Client: The site I want to cover includes the target's only tyrosine, set in a helix. The target is a winged helix-turn-helix domain-containing protein from unclassified Elusimicrobiota, possibly just one domain of it.

Its sequence is: MEEDIGKTAGTIWNYLNQNGPVKTIKLKSELGISNTAMFMALGWLSRENKIVITESGHSFNISLKSE

My starting nanobody is: QVQLVESGGGLVQAGGSLRLSCAVSGRTRGIKVYGWFRQAPGKEREFVAGILVIDGITYVADSAKGRFTISRDNAKNSVYLQMDSLKPEDTALYYCAAARSINLDRIRDDDRYDYWGQGTQVTVSS

Folding the sequences together gives this model.
Amino acid sequence: MEEDIGKTAGTIWNYLNQNGPVKTIKLKSELGISNTAMFMALGWLSRENKIVITESGHSFNISLKSE
Amino acid sequence: QVQLVESGGGLVQAGGSLRLSCAVSGRTRGIKVYGWFRQAPGKEREFVAGILVIDGITYVADSAKGRFTISRDNAKNSVYLQMDSLKPEDTALYYCAAARSINLDRIRDDDRYDYWGQGTQVTVSS
Repeated sequence: MEEDIGKTAGTIWNYLNQNGPVKTIKLKSELGISNTAMFMALGWLSRENKIVITESGHSFNISLKSE
Repeated sequence: QVQLVESGGGLVQAGGSLRLSCAVSGRTRGIKVYGWFRQAPGKEREFVAGILVIDGITYVADSAKGRFTISRDNAKNSVYLQMDSLKPEDTALYYCAAARSINLDRIRDDDRYDYWGQGTQVTVSS
């Protein structure tokens, strides 16, 4: 469980690095993961200070933190 | 169309090592995942290891953790399975597989892989 969360977080980071910001609905469908797996991995990345999660209306945008 | 050709199988004594190779050719653009599966006589085909193209992150079945390593050489269009500390229970026909979707929740499911090789036999004697 913990190992898989870290791996999923790494894959999300690489996706963002290659494709830029993405809405959570698209991220979920592009990686083929459940809501639970996605948000646990997003929590992992947020704890590591790697991403910005922005509310926009009824959705969330995920982007890499600027350096 | 994608072609996968496995090689490197053979007869080896328990405790030994083998390296399987999978040569990938054809329209490989868009392949997102490679995997190794195996099927022993009378058993269902089972996941051994997988690797994501996007980041190189690997997934290994519990039965193979610490003993088998999947890797990929982008320049050679090849996927490898290094098998160490082999046991008679590892005797099986080993298949290389590829998929055009990441579909990470199902990375261990054989029915989500789009392309398959013919397999290479690994036989581990006691």

Consultant: Every structure and effect here comes from a computed prediction of the interface, not from measurement. Numbering is sequential along each chain. The binder's CDR2 lies along that helix, from target Lys7 past Tyr15 to Gln18. CDR3 meets target Leu31 through Ser34, where another helix ends in a loop.

Client: What happens with the binder edits G30N and D105E?

Consultant: The calculation is about indifferent, so the start remains the current lead. In CDR3, Asp105 packs against target Ile33 and hydrogen-bonds to the backbones of Gly32 and Ser34. The longer glutamate adds packing and a hydrogen bond with Ser34 but loses the Gly32 bond. CDR1 position 30 has no steady contact either way.

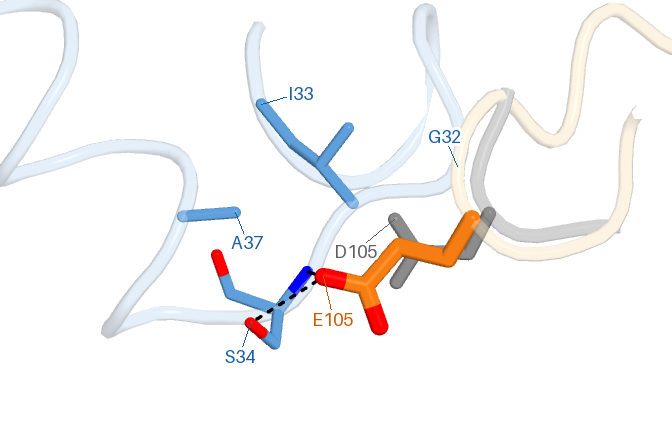
D105E beside target Gly32, Ile33 and Ser34, with the old side chain gray, the new one orange and target residues blue. Each close-up shows one of several predicted models, with close polar atoms joined by dashes; some don't hold up in repeat predictions, and the text doesn't count them.

Client: And D105E with D111S?

Consultant: Again there is little change, and neither edit is kept. This time Glu105 holds the bond to target Gly32 while gaining the Ser34 contacts, and CDR3 position 111 makes no lasting contact. Extra contacts need not improve a design.

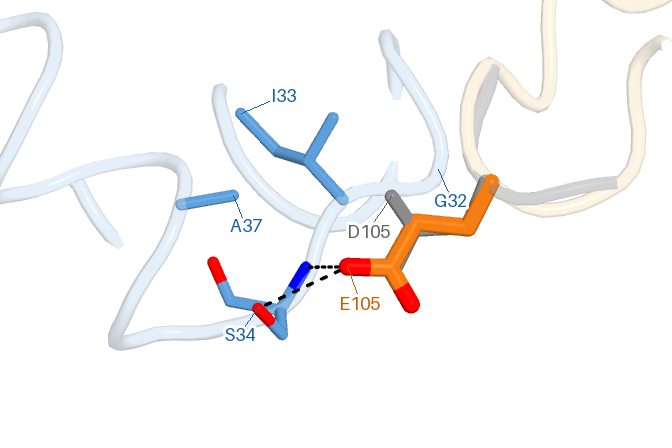
D105E next to target Gly32, Ile33 and Ser34.

Client: How does a round with T58G, Y59L and L104I fare?

Consultant: It is strongly disfavored by the calculation. In the current lead, Thr58 makes a backbone hydrogen bond to target Lys7, and Tyr59 rests against that lysine. Binder Leu104 touches target Thr8 and Ile33 and pairs its backbone with Leu31 and Gly32. The variant cannot be placed reliably. Glycine may loosen CDR2, the tyrosine ring may be missed, or beta-branched isoleucine may disturb the pairing.

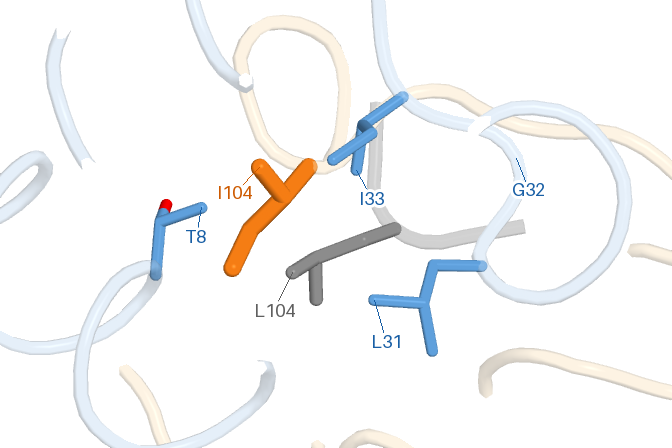
L104I among target Thr8, Leu31, Gly32 and Ile33.

Client: What about D105E with R112A?

Consultant: It comes out roughly level, so the current lead stays. Glu105 keeps target Gly32 and Ile33 but misses Ser34, and binder Asn103 loses its backbone bond to target Leu31. CDR3 position 112 has no consistent partner on the target before or after.

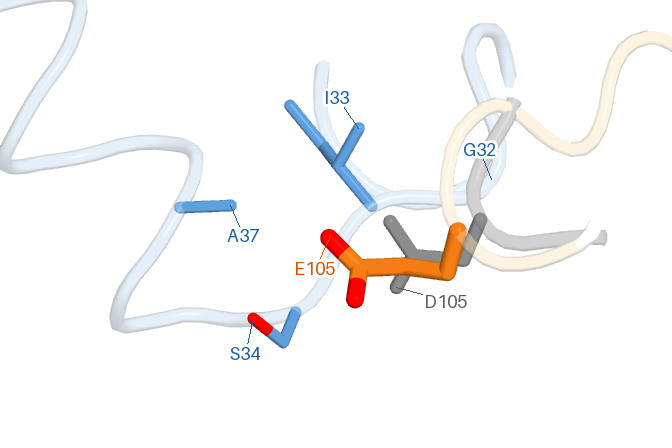
D105E with target Gly32, Ile33 and Ser34.

Client: And I54L with Y59Q?

Consultant: The calculation heavily disfavors the pair. Binder Ile54, in CDR2, lies against target Tyr15 and Gln18, with a backbone hydrogen bond to Gln18. The variant has no dependable placement. Leucine stays hydrophobic, whereas glutamine removes the ring beside target Lys7, but this round cannot separate them.

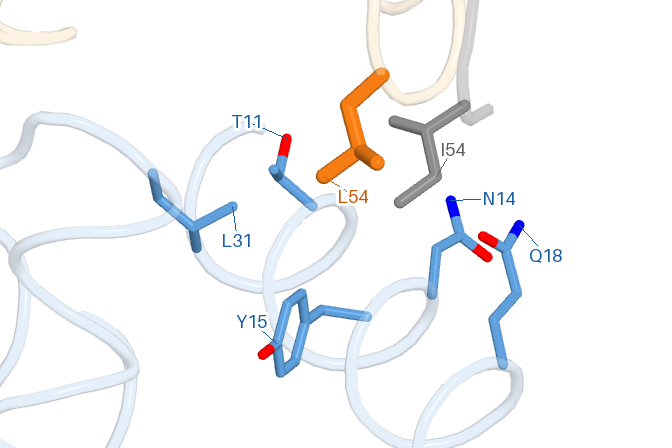
I54L near target Asn14, Tyr15 and Gln18.

Client: Suppose the edits are I57N and Y59R.

Consultant: They are disfavored by a wide margin. Binder Ile57, also in CDR2, covers target Lys7 and Gly10. The new contacts are unresolved, but asparagine may be too polar there, and arginine may repel the lysine.

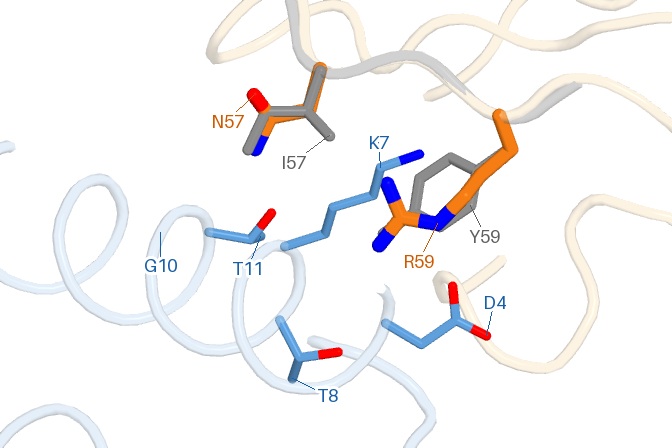
I57N and Y59R laid onto the earlier design's pose, near target Lys7 and Gly10.

Client: What do L52S and I54T do?

Consultant: These are sharply disfavored too. In CDR2, Leu52 rests on target Thr11, and Ile54 on target Tyr15 and Gln18. Smaller, polar replacements plausibly strip hydrophobic cover from the helix, though no trustworthy structure shows it.

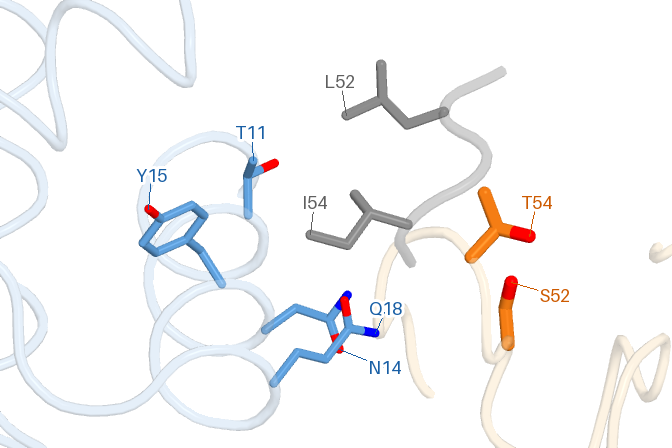
L52S and I54T by target Thr11, Tyr15 and Gln18.

Client: What do S101K and D105E give?

Consultant: They are favored by the calculation, and both enter the current lead. Glu105 keeps target Gly32 and Ile33 and engages Ser34 more fully, while binder Asn103 loses its bond to target Leu31. CDR3 position 101 makes no lasting contact with the target either way. Earlier D105E pairs come out level, which suggests Lys101 contributes, but the contacts do not explain how.

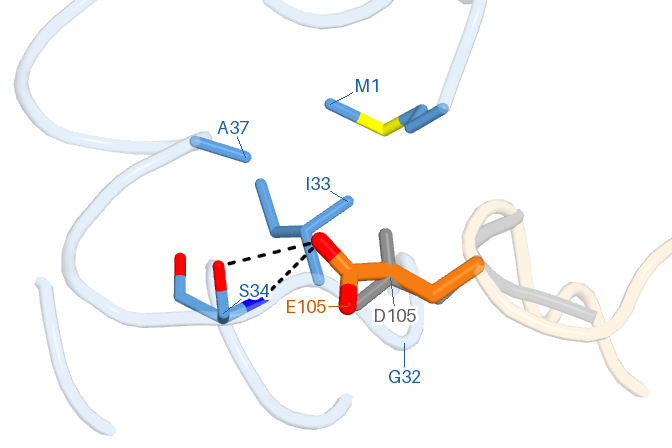
D105E alongside target Gly32, Ile33 and Ser34.

Client: And D55Q, T58D and Y59T?

Consultant: The calculation strongly disfavors them. Binder Asp55 hydrogen-bonds to target Thr11 and nestles against Thr11 and Asn14, while the other two CDR2 positions hold target Lys7. The variant's placement is uncertain, and any of the three could be responsible.

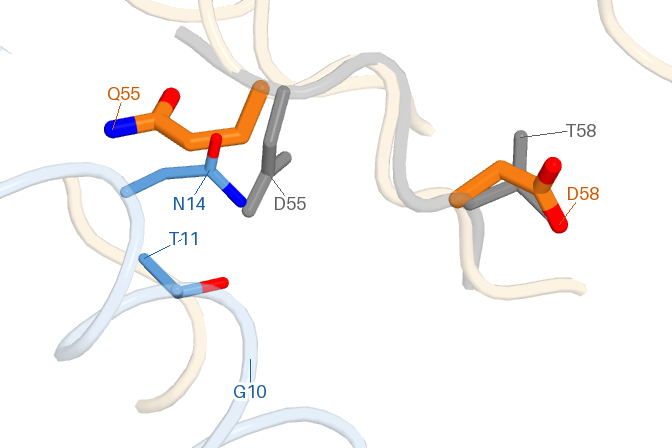
D55Q and T58D laid onto the earlier design's pose, near target Gly10, Thr11 and Asn14.

Client: What of I54F, Y59R and R108Q?

Consultant: That round is heavily disfavored, with no reliable structure. Phenylalanine may crowd target Tyr15 and Gln18, and arginine again replaces the ring against Lys7. Binder Arg108, in CDR3, does not consistently reach the target in the current lead, although it pairs with target Asp4 in the starting design.

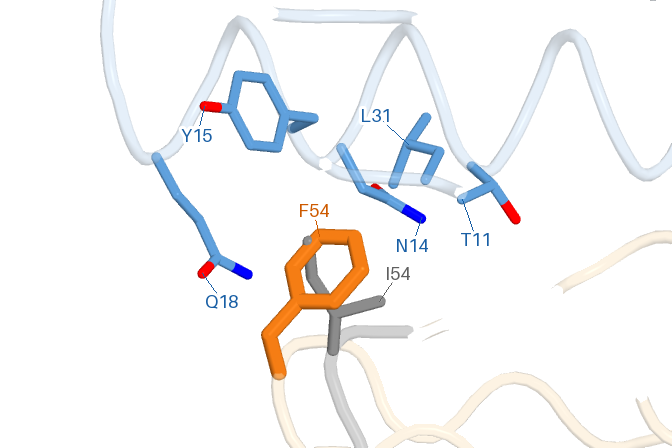
I54F near target Asn14, Tyr15 and Gln18.

Client: How do I54L and R112A compare?

Consultant: The calculation favors them, and both join the current lead. Leu54 keeps the same contacts with target Tyr15 and Gln18, and binder position 112 still has none that persists. Leucine's shape may fit better, but neither edit is isolated. The result also casts suspicion on Y59Q in the earlier I54L pair.

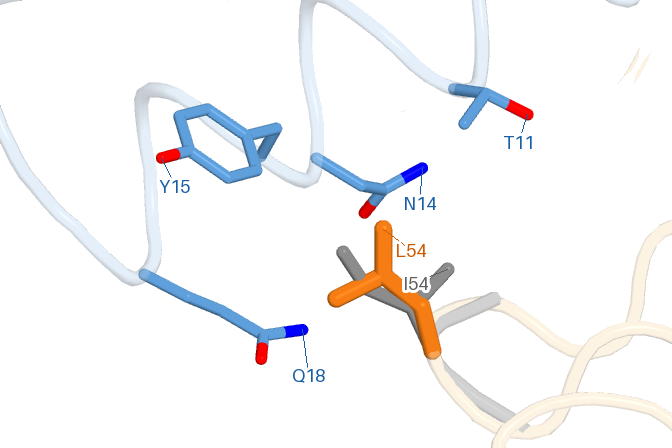
I54L beside target Tyr15 and Gln18.

Client: What about D55S with I102T?

Consultant: This pair is strongly disfavored. Binder Ile102, in CDR3, makes a hydrophobic contact with target Leu31 that threonine may weaken. Serine may not reproduce Asp55's bond to target Thr11. The new contacts cannot be read with confidence.

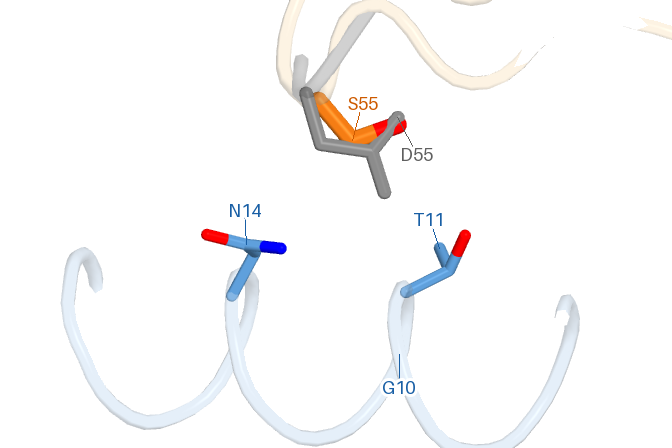
D55S laid onto the earlier design's pose, by target Thr11 and Asn14.

Client: And D55S, Y59W and E105Y?

Consultant: They are disfavored by a large margin. The edits alter the partners of target Thr11, Lys7 and Ser34 together, leaving no credible placement. The bulkier rings may fit poorly, but losing binder Asp55 could suffice.

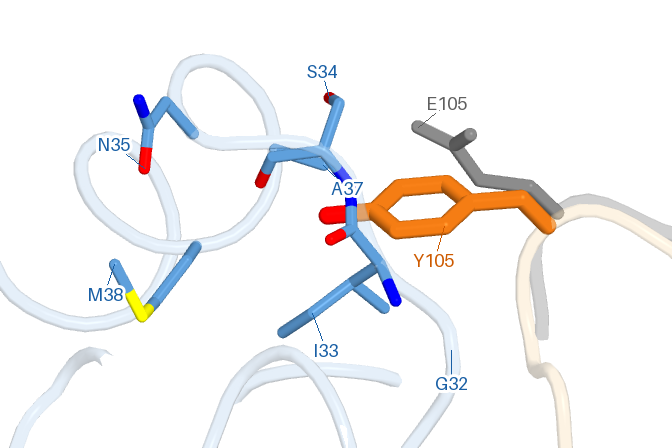
E105Y laid onto the earlier design's pose, near target Gly32, Ile33 and Ser34.

Client: Suppose D55T comes with I102Y.

Consultant: The calculation sharply disfavors that, and the complex is uncertain. Threonine lacks aspartate's carboxylate for accepting a hydrogen bond from target Thr11, and tyrosine may be too large beside target Leu31.

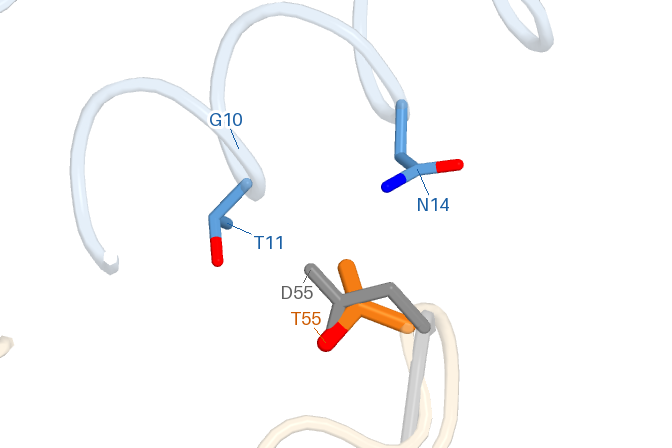
D55T laid onto the earlier design's pose, by target Thr11 and Asn14.

Client: How about L54T and D55S?

Consultant: Together they are heavily disfavored. These neighbors cover target Thr11, Asn14, Tyr15 and Gln18, and shortening both may leave that helix face poorly covered. No dependable structure confirms it.

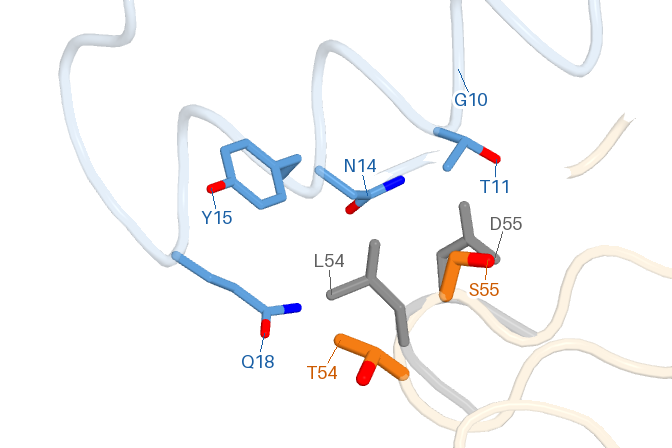
L54T and D55S laid onto the earlier design's pose, along target Thr11, Asn14, Tyr15 and Gln18.

Client: What about G30N, D109S and D111S?

Consultant: They are favored by the calculation, and all pass into the current lead. None of these CDR1 and CDR3 positions steadily touches the target before or after, so contacts offer no explanation. Removing two negative charges might alter CDR3's shape or electrostatics, but no single edit earns the credit.

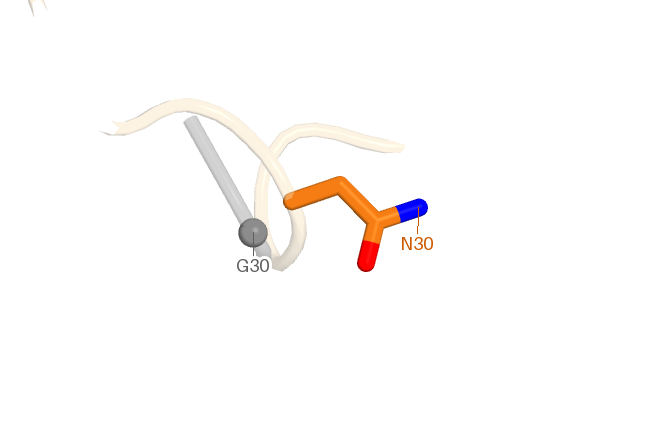
G30N, with no target residue close enough to be drawn.

Client: And D55S, I102Y and E105L?

Consultant: The calculation strongly disfavors them, so the current lead stands. Leucine's side chain cannot hydrogen-bond to target Ser34 as glutamate's can, and the partners of target Thr11 and Leu31 change too. Without a reliable placement, the cause stays open.

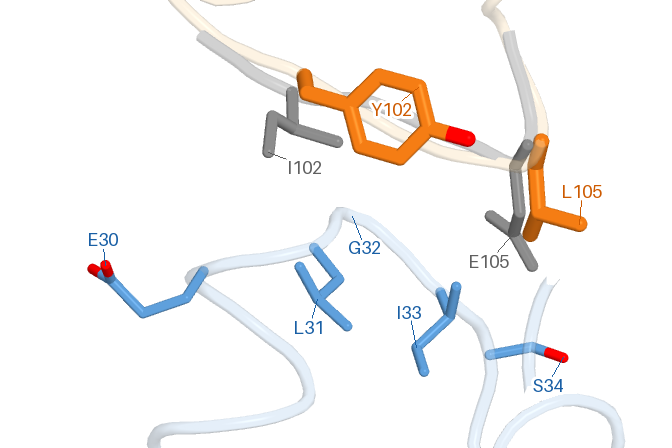
E105L and I102Y laid onto the earlier design's pose, near target Leu31, Ile33 and Ser34.

Client: Which design comes out best overall?

Consultant: The one carrying G30N, I54L, S101K, D105E, D109S, D111S and R112A. It is strongly favored over the start, and its predicted interface is confident.

Its sequence is: QVQLVESGGGLVQAGGSLRLSCAVSGRTRNIKVYGWFRQAPGKEREFVAGILVLDGITYVADSAKGRFTISRDNAKNSVYLQMDSLKPEDTALYYCAAARKINLERIRSDSAYDYWGQGTQVTVSS

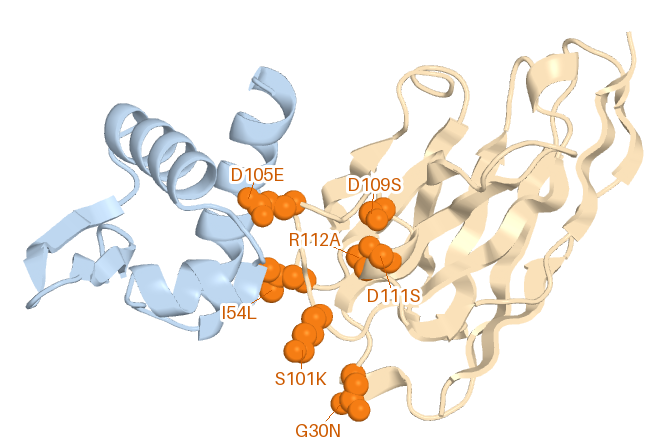
The final complex, with the target pale blue, the binder pale orange and side chains that differ from the start as orange spheres.

Client: So what does this target want from a binder?

Consultant: Along the helix, the predictions favor aliphatic side chains in CDR2: Leu52 on target Thr11, Leu54 on Tyr15 and Gln18, and Ile57 on Lys7 and Gly10. Binder Asp55 hydrogen-bonds to target Thr11, while binder Thr58 and Tyr59 hold target Lys7.

In CDR3, they favor Ile102 and Leu104 over target Leu31 and Ile33, backbone pairing with Leu31 and Gly32, and an acidic residue at binder position 105 facing target Ser34. Framework Lys65 and CDR3 Arg108 form salt bridges with target Glu3 and Asp4, respectively.

The predictions disfavor every variant tried that replaces binder Asp55, Tyr59 or Ile102, or makes the aliphatic CDR2 positions polar, although such edits always come with others. The predicted gains come from keeping that core, with conservative edits at the interface and freer ones outside it.